# Editing a minibinder against a DUF192 domain-containing protein

The target, a DUF192 domain-containing protein from Micrococcales (possibly one domain of it): MGNPGDRLIVDGREVADLLVADTWARRARGMLARRPLPAAMWFVGETGVHGVGMTRSLDVALLDREGRVVATSVLRPFGMTRPRRGVVDVLEAPRGSFATWGLVPGSVLARRHGVVARVGRS

The starting minibinder, 69 residues long: MSKKELMKILEELAEKLGVVLPSYVYAFSNSALIELIEYLRKVKNDPEKLDFINESFEAGQIEWDAQAQ

Folding the sequences together gives this model.
Amino acid sequence: MGNPGDRLIVDGREVADLLVADTWARRARGMLARRPLPAAMWFVGETGVHGVGMTRSLDVALLDREGRVVATSVLRPFGMTRPRRGVVDVLEAPRGSFATWGLVPGSVLARRHGVVARVGRS
Amino acid sequence: MSKKELMKILEELAEKLGVVLPSYVYAFSNSALIELIEYLRKVKNDPEKLDFINESFEAGQIEWDAQAQ
Repeated sequence: MGNPGDRLIVDGREVADLLVADTWARRARGMLARRPLPAAMWFVGETGVHGVGMTRSLDVALLDREGRVVATSVLRPFGMTRPRRGVVDVLEAPRGSFATWGLVPGSVLARRHGVVARVGRS
Repeated sequence: MSKKELMKILEELAEKLGVVLPSYVYAFSNSALIELIEYLRKVKNDPEKLDFINESFEAGQIEWDAQAQ
């Protein structure tokens, strides 16, 4: 089950709904297969992505362990991100999203969990 | 199957289909190579999709080279 209510934070500003992806979401490559498309997907533990079988381009950010954007690129169908040192996570969004959010290399990203809802916690 | 064997299969298939492989395909994981081989086999008789793949590989090569800077 996904984690509904997660939000993407860019430089302290809440910008979008966020789906945090594990191995299963990786296989689904959610944005290509979903209707409607999610606003953003954060892949934990990925150092890069490829676009085999994609039909649309995506905005991609490579993130270090502090959530800082090391690099951005447009991931084209059948494309691949270039490895960067220090990258531990990948953020994907529909093409054009990063411009809308002001997300650039050097931006600091965070996740606001949907824990403000009462999901069995303090 | 080794990466060398997968790359040989992919190169022969791409040549037969008129698909020009970008340099970054050599950096694909074995699973990504398998996905690409399977996709090419699936669309081998679809010239519109083959054209899209070629255009996509050309654009991807440009992006790959730009990221190296």

The site is mostly loops. Target residues H50 and V52 to T55 form one part, and the stretch from S73 to R84 forms the other, with hydrophobic P77, F78 and M80 between the arginines R76 and R82. The binder gathers several side chains around target F78 and lays the end of its helix 4 against target R82.

All structures and binding effects described here are computed, not measured. Each trial edits the baseline, meaning the best design so far.

## Helices 3 and 4

Does predicted binding go up, down or stay flat with A32→V/E35→M/K42→A/I53→V?

Up. In binder helix 3, E35 only grazes target H50 and V52, whereas M35 packs against both, and an uncharged side chain plausibly suits that patch better. Binder V32 and V53 keep the existing contacts with target H50 and F78, respectively, position 42 makes no lasting contact, and binder F28 leaves target H50. No single edit can take the credit, and all four enter the baseline.

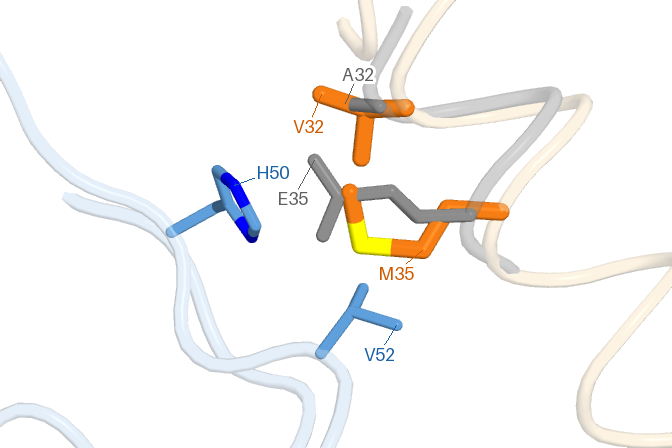
E35→M and A32→V beside target H50 and V52, with old side chains gray, new ones orange and target residues blue. The close-ups each come from a single predicted structure, whose polar contacts are dashed; the text counts only contacts that most of the models share.

What is the predicted effect of Y39→M/V53→F/A59→Y/A68→Y on binding?

Negative, and strongly so. The edited positions keep their partners, target F78, R76 and R82, but binder M35 loses target H50 and binder F52 loses target T55. Although other contacts form, three larger side chains may disturb the fit.

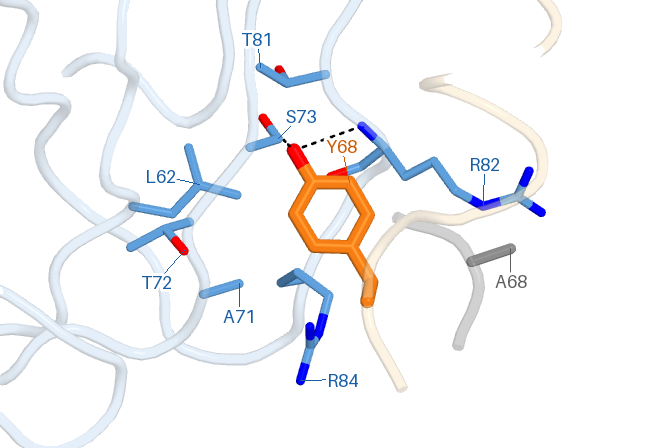
A68→Y near target S73, T81, R82 and R84, with the old binder laid onto the new pose.

Should you expect F57→W/Q67→M to boost binding?

No, expect a steep decline. Binder Q67 hydrogen-bonds to the backbone of target R82 and has a backbone hydrogen bond with target R84, while M67 only rests against R82. Binder W57 gains a hydrogen bond to the backbone of target F78, but binder Y24 loses its own bond there. Either disruption could contribute.

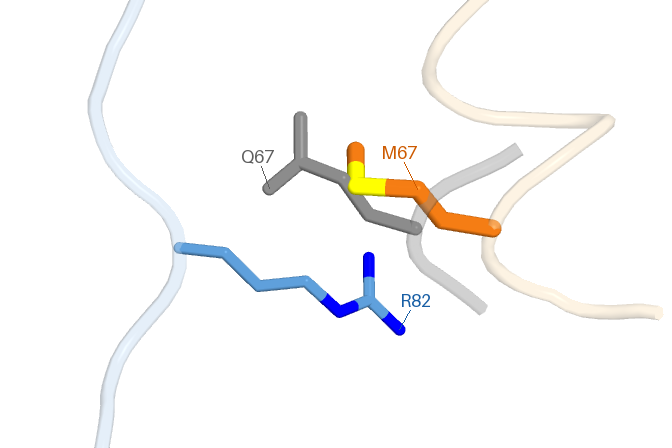
Q67→M beside target R82, with the old binder laid onto the new pose.

Were the binder to carry S56→Y, how would it fare relative to the baseline?

Far worse, the prediction says. The small S56 in binder helix 4 fits against target P77 and F78. Tyrosine also reaches target R76, but binder Y24, F52 and A59 lose their packing against target F78, T55 and R76, respectively. The ring seems too bulky to fit without shifting other contacts.

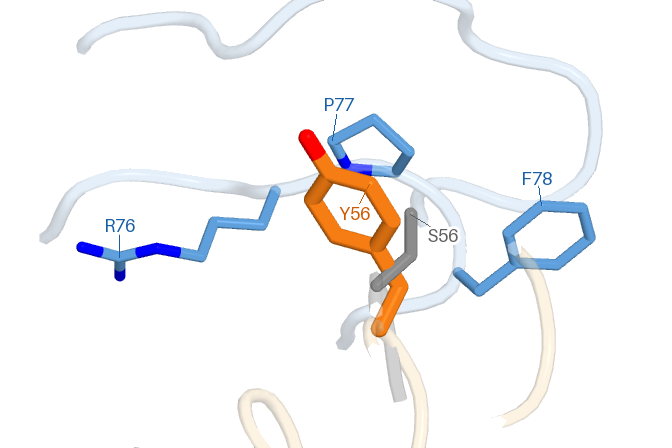
S56→Y with target R76, P77 and F78.

Does L36→F/F52→M/S56→D/Q67→A weaken or strengthen the modelled association?

It weakens it greatly. In the baseline, binder L36, F52 and S56 all touch target F78, and binder Q67 supplies hydrogen bonds. The variant cannot be placed reliably on the target, so its contacts are unknown and the blame cannot be divided.

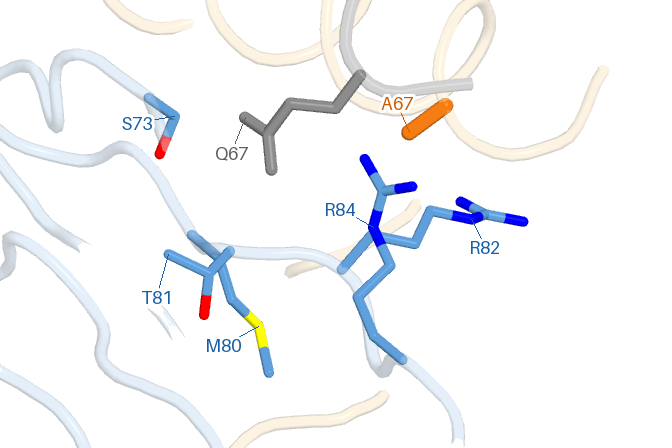
Q67→A near target S73, M80, T81, R82 and R84.

## Around target M80

Up, down or flat: where does A27→P/F57→S/A59→L/Q67→F send predicted binding?

Sharply down. The original binder residues touch target M80, F78, R76 and R82, in that order, but the variant yields no trustworthy complex. Proline may distort helix 2, and phenylalanine lacks glutamine's hydrogen-bonding amide, though neither effect is isolated here.

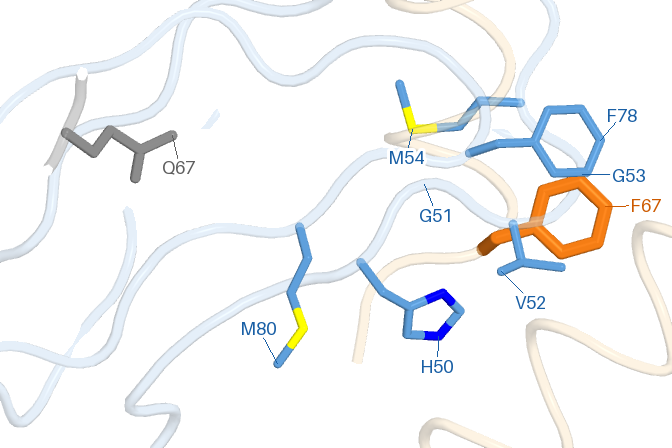
Q67→F, with the variant laid onto the earlier pose and target H50, V52, F78 and M80 among the residues drawn.

What verdict describes the computed effect of A27→D on binding?

Negative. This position in binder helix 2 touches target M80 before and after, while elsewhere binder A59 loses target R76. A likely cost is placing a carboxylate, which prefers water, against a nonpolar methionine.

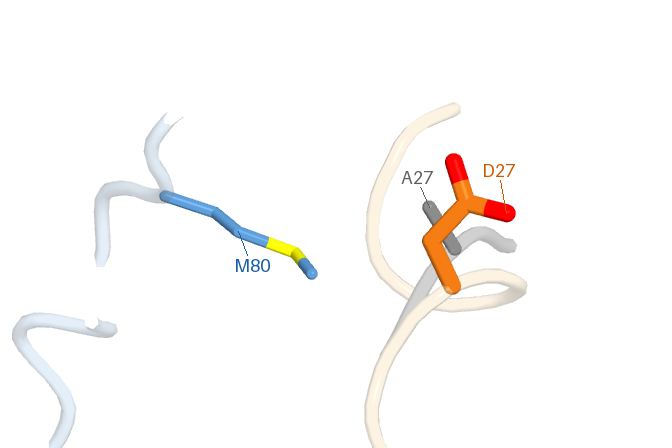
A27→D beside target M80.

Is F28→W likely to boost binding?

No, a decline is predicted. From a binder loop, F28 lies against target V52 and M80, and tryptophan adds target H50. However, binder Y24, S56 and W64 stop packing against target F78, P77 and T81, respectively. The larger ring appears to gain its contact at the expense of the wider fit.

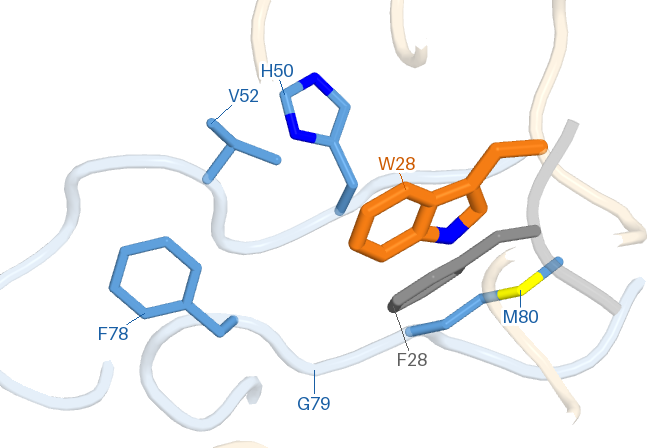
F28→W among target H50, V52, F78, G79 and M80.

## Polar contacts and charged positions

How would a binder with Y24→F/E63→K compare with the baseline?

It is expected to bind far worse. Without its hydroxyl, binder residue 24 loses the hydrogen bond to the backbone of target F78. Reversing the charge at binder position 63 removes a salt bridge with target R76, which the lysine only brushes. Binder Q67 also loses its bond to the backbone of target R82. Both edits are plausible causes.

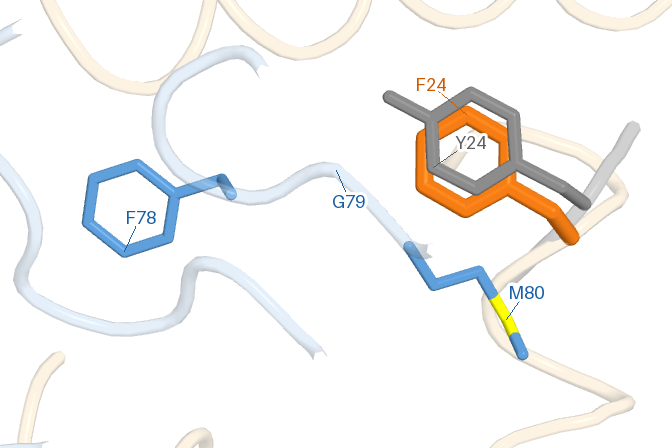
Y24→F with target F78, G79 and M80.

Does E58→K weaken or strengthen the predicted association?

It strengthens it, and K58 joins the baseline. Neither side chain at this position in binder helix 4 makes lasting contact with the target, so the contacts do not explain the gain.

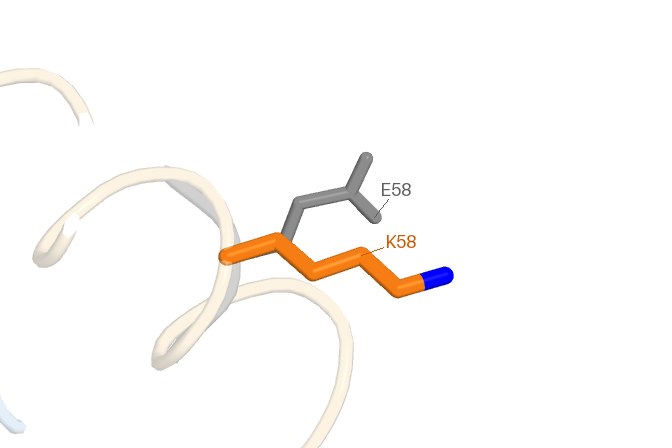
E58→K, with no target residue close enough to draw.

Is computed binding up, down or flat after Q67→E?

Down. Binder E67 forms a salt bridge with target R82, but the hydrogen bonds with target R82 and R84 and the contact with target S73 disappear. Glutamine's amide can donate a hydrogen bond and a carboxylate cannot, which suggests that this position needs a donor more than a complementary charge.

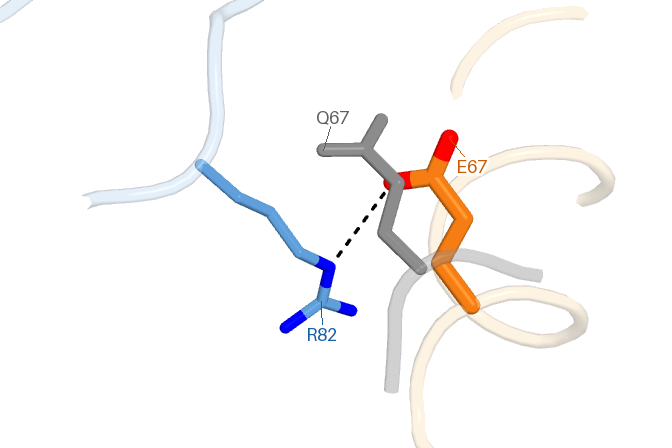
Q67→E beside target R82, with the old binder laid onto the new pose.

## The patch at target H50 and V52

How is E11→R/F28→M/M35→I/P47→A predicted to affect binding?

Negatively. Binder M28 only skims target V52 and M80, where the phenyl ring packs, and binder I35 keeps target V52 but misses H50. Binder A27 also loses target M80, although binder L36 gains target V52. Positions 11 and 47 stay out of the interface, so thinner packing is a reasonable, unproven explanation.

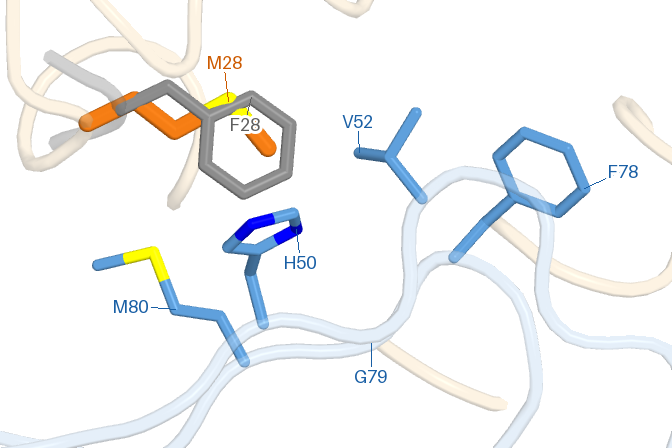
F28→M among target H50, V52, F78, G79 and M80.

Would you expect a boost in binding from F28→G/M35→Y/Y39→R/F52→V?

No, expect a large drop. Binder F28, Y39 and F52 lay aromatic rings against a surface that includes target V52, P77, F78 and M80, and binder M35 covers target H50. Removing those three rings probably strips away much hydrophobic packing, but the variant's placement is too uncertain to show it.

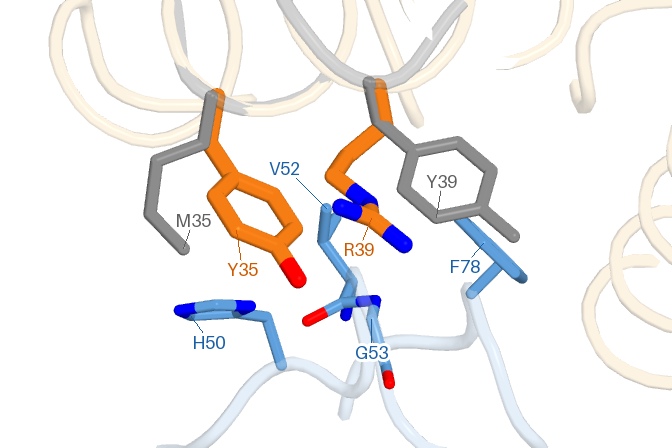
M35→Y and Y39→R near target H50, V52, G53 and F78, with the variant laid onto the earlier pose.

## Along the target loop from R76 to R84

Were the binder to carry S2→T/F57→H, how would it fare against the target?

It is predicted to do better than the baseline, and both edits are kept. Binder F57 packs against target F78, whereas H57 hardly reaches it, and binder L36 picks up target V52. Position 2 has no stable contact either way. The new packing may help, but the contacts give no clear explanation and neither edit is tested alone.

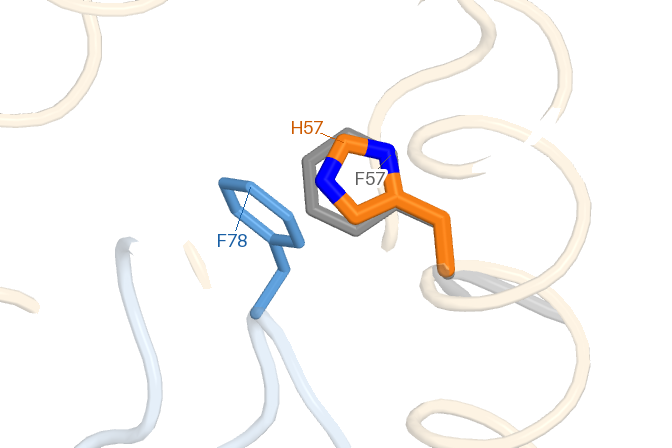
F57→H beside target F78.

Does A66→K weaken or strengthen the computed association?

It does neither, so the baseline keeps A66. Although this position lies between binder W64 and Q67 in helix 4, neither alanine nor lysine engages the target steadily.

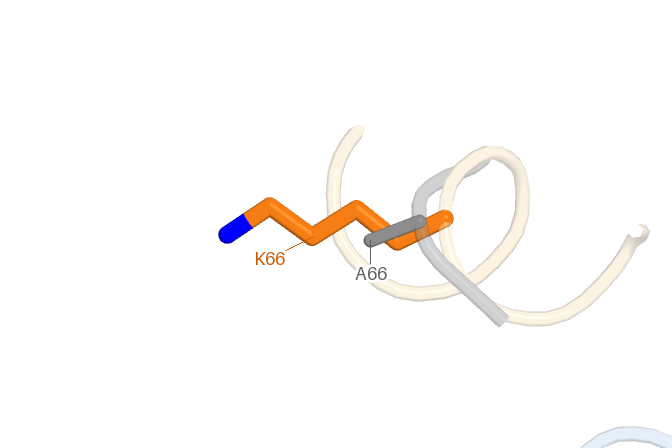
A66→K, with no target residue near enough to be shown.

Up, down or flat: what does A27→Y do to predicted binding?

Flat, and A27 stays. Binder Y27 keeps target M80 and also reaches target P83, without evident benefit. Set beside the aspartate trial, this suggests that the position tolerates bulk better than negative charge.

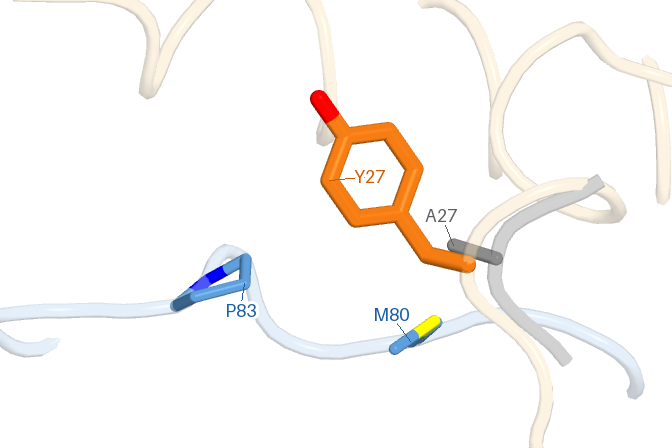
A27→Y with target M80 and P83.

What is the expected effect of Y24→F/L36→Y on binding?

Negative, by a wide margin. Binder F24 keeps its packing but cannot hydrogen-bond to the backbone of target F78. Binder Y36 touches target V52 and F78 as leucine does, while binder W64 loses target T81 and P83. Both trials containing Y24→F fare badly, which points to the hydroxyl, though each includes a second edit.

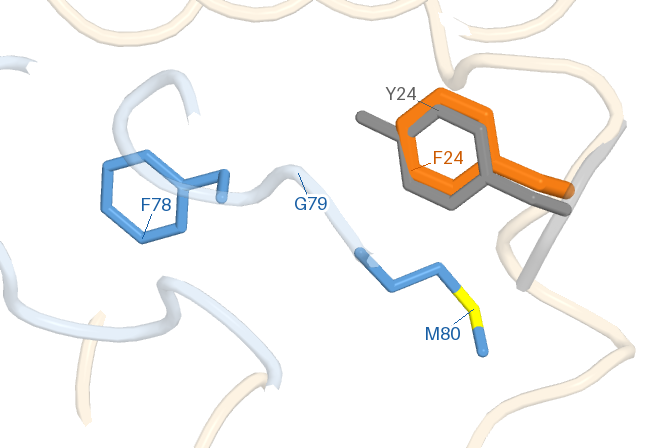
Y24→F next to target F78, G79 and M80.

Should you expect Q67→W to improve binding?

No, a large decline is predicted. Binder W67 still touches target R82, but glutamine's hydrogen bonds and its contact with target S73 are gone. Nearby, binder W64 loses target M80 and T81, so the bulky ring may also unseat this end of helix 4.

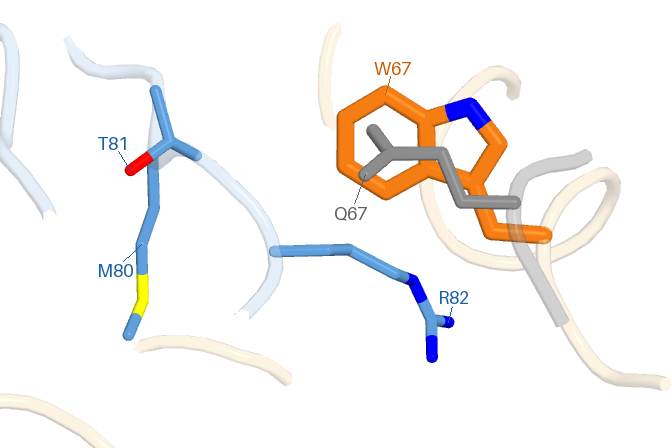
Q67→W near target M80, T81 and R82, with the old binder laid onto the new pose.

How would a binder carrying S56→I/E63→Y fare relative to the baseline?

Far worse, by prediction, and no dependable bound arrangement emerges. Isoleucine may crowd target P77 and F78, where binder S56 fits, and tyrosine cannot replace the salt bridge from binder E63 to target R76.

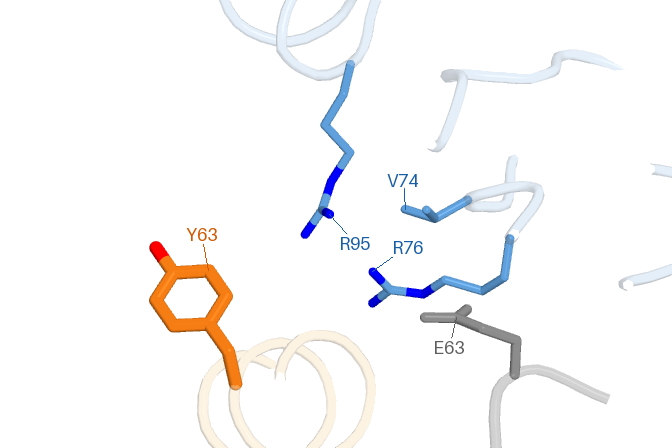
E63→Y near target V74, R76 and R95, with the variant laid onto the earlier pose.

## The whole interface

The best design carries S2→T/A32→V/E35→M/K42→A/I53→V/F57→H/E58→K. It is predicted to bind far better than the start, and its interface is modelled with confidence.

Its sequence: MTKKELMKILEELAEKLGVVLPSYVYAFSNSVLIMLIEYLRAVKNDPEKLDFVNESHKAGQIEWDAQAQ

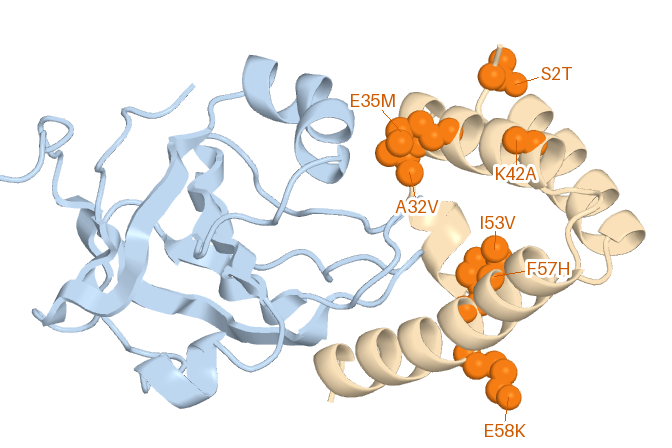
The final complex, with the target pale blue, the binder pale orange and side chains that differ from the start as orange spheres.

The predictions favor a largely hydrophobic cradle for target F78, built from binder Y24, L36, Y39, F52 and V53, with a small residue such as serine at 56. Around target H50, V52 and M80, they favor phenylalanine at binder position 28 and an uncharged residue at 27. Nonpolar binder V32 and M35 cover target H50, though their benefit is seen only within a group of edits. Binder W64, never edited, spans target M80 to P83.

They also favor three polar anchors: binder Y24 bonding to the backbone of target F78, binder E63 pairing with target R76, and binder Q67 bonding with target R82 and R84. The evidence is most direct for the glutamine, where two single replacements both lower predicted binding.

The changes to avoid, on these predictions, are losing those anchors, adding bulk at binder position 28 or 56, placing a negative charge at 27, and replacing several of the packing aromatics at once. An extra contact or salt bridge is a poor trade on this target when it displaces the ones already there.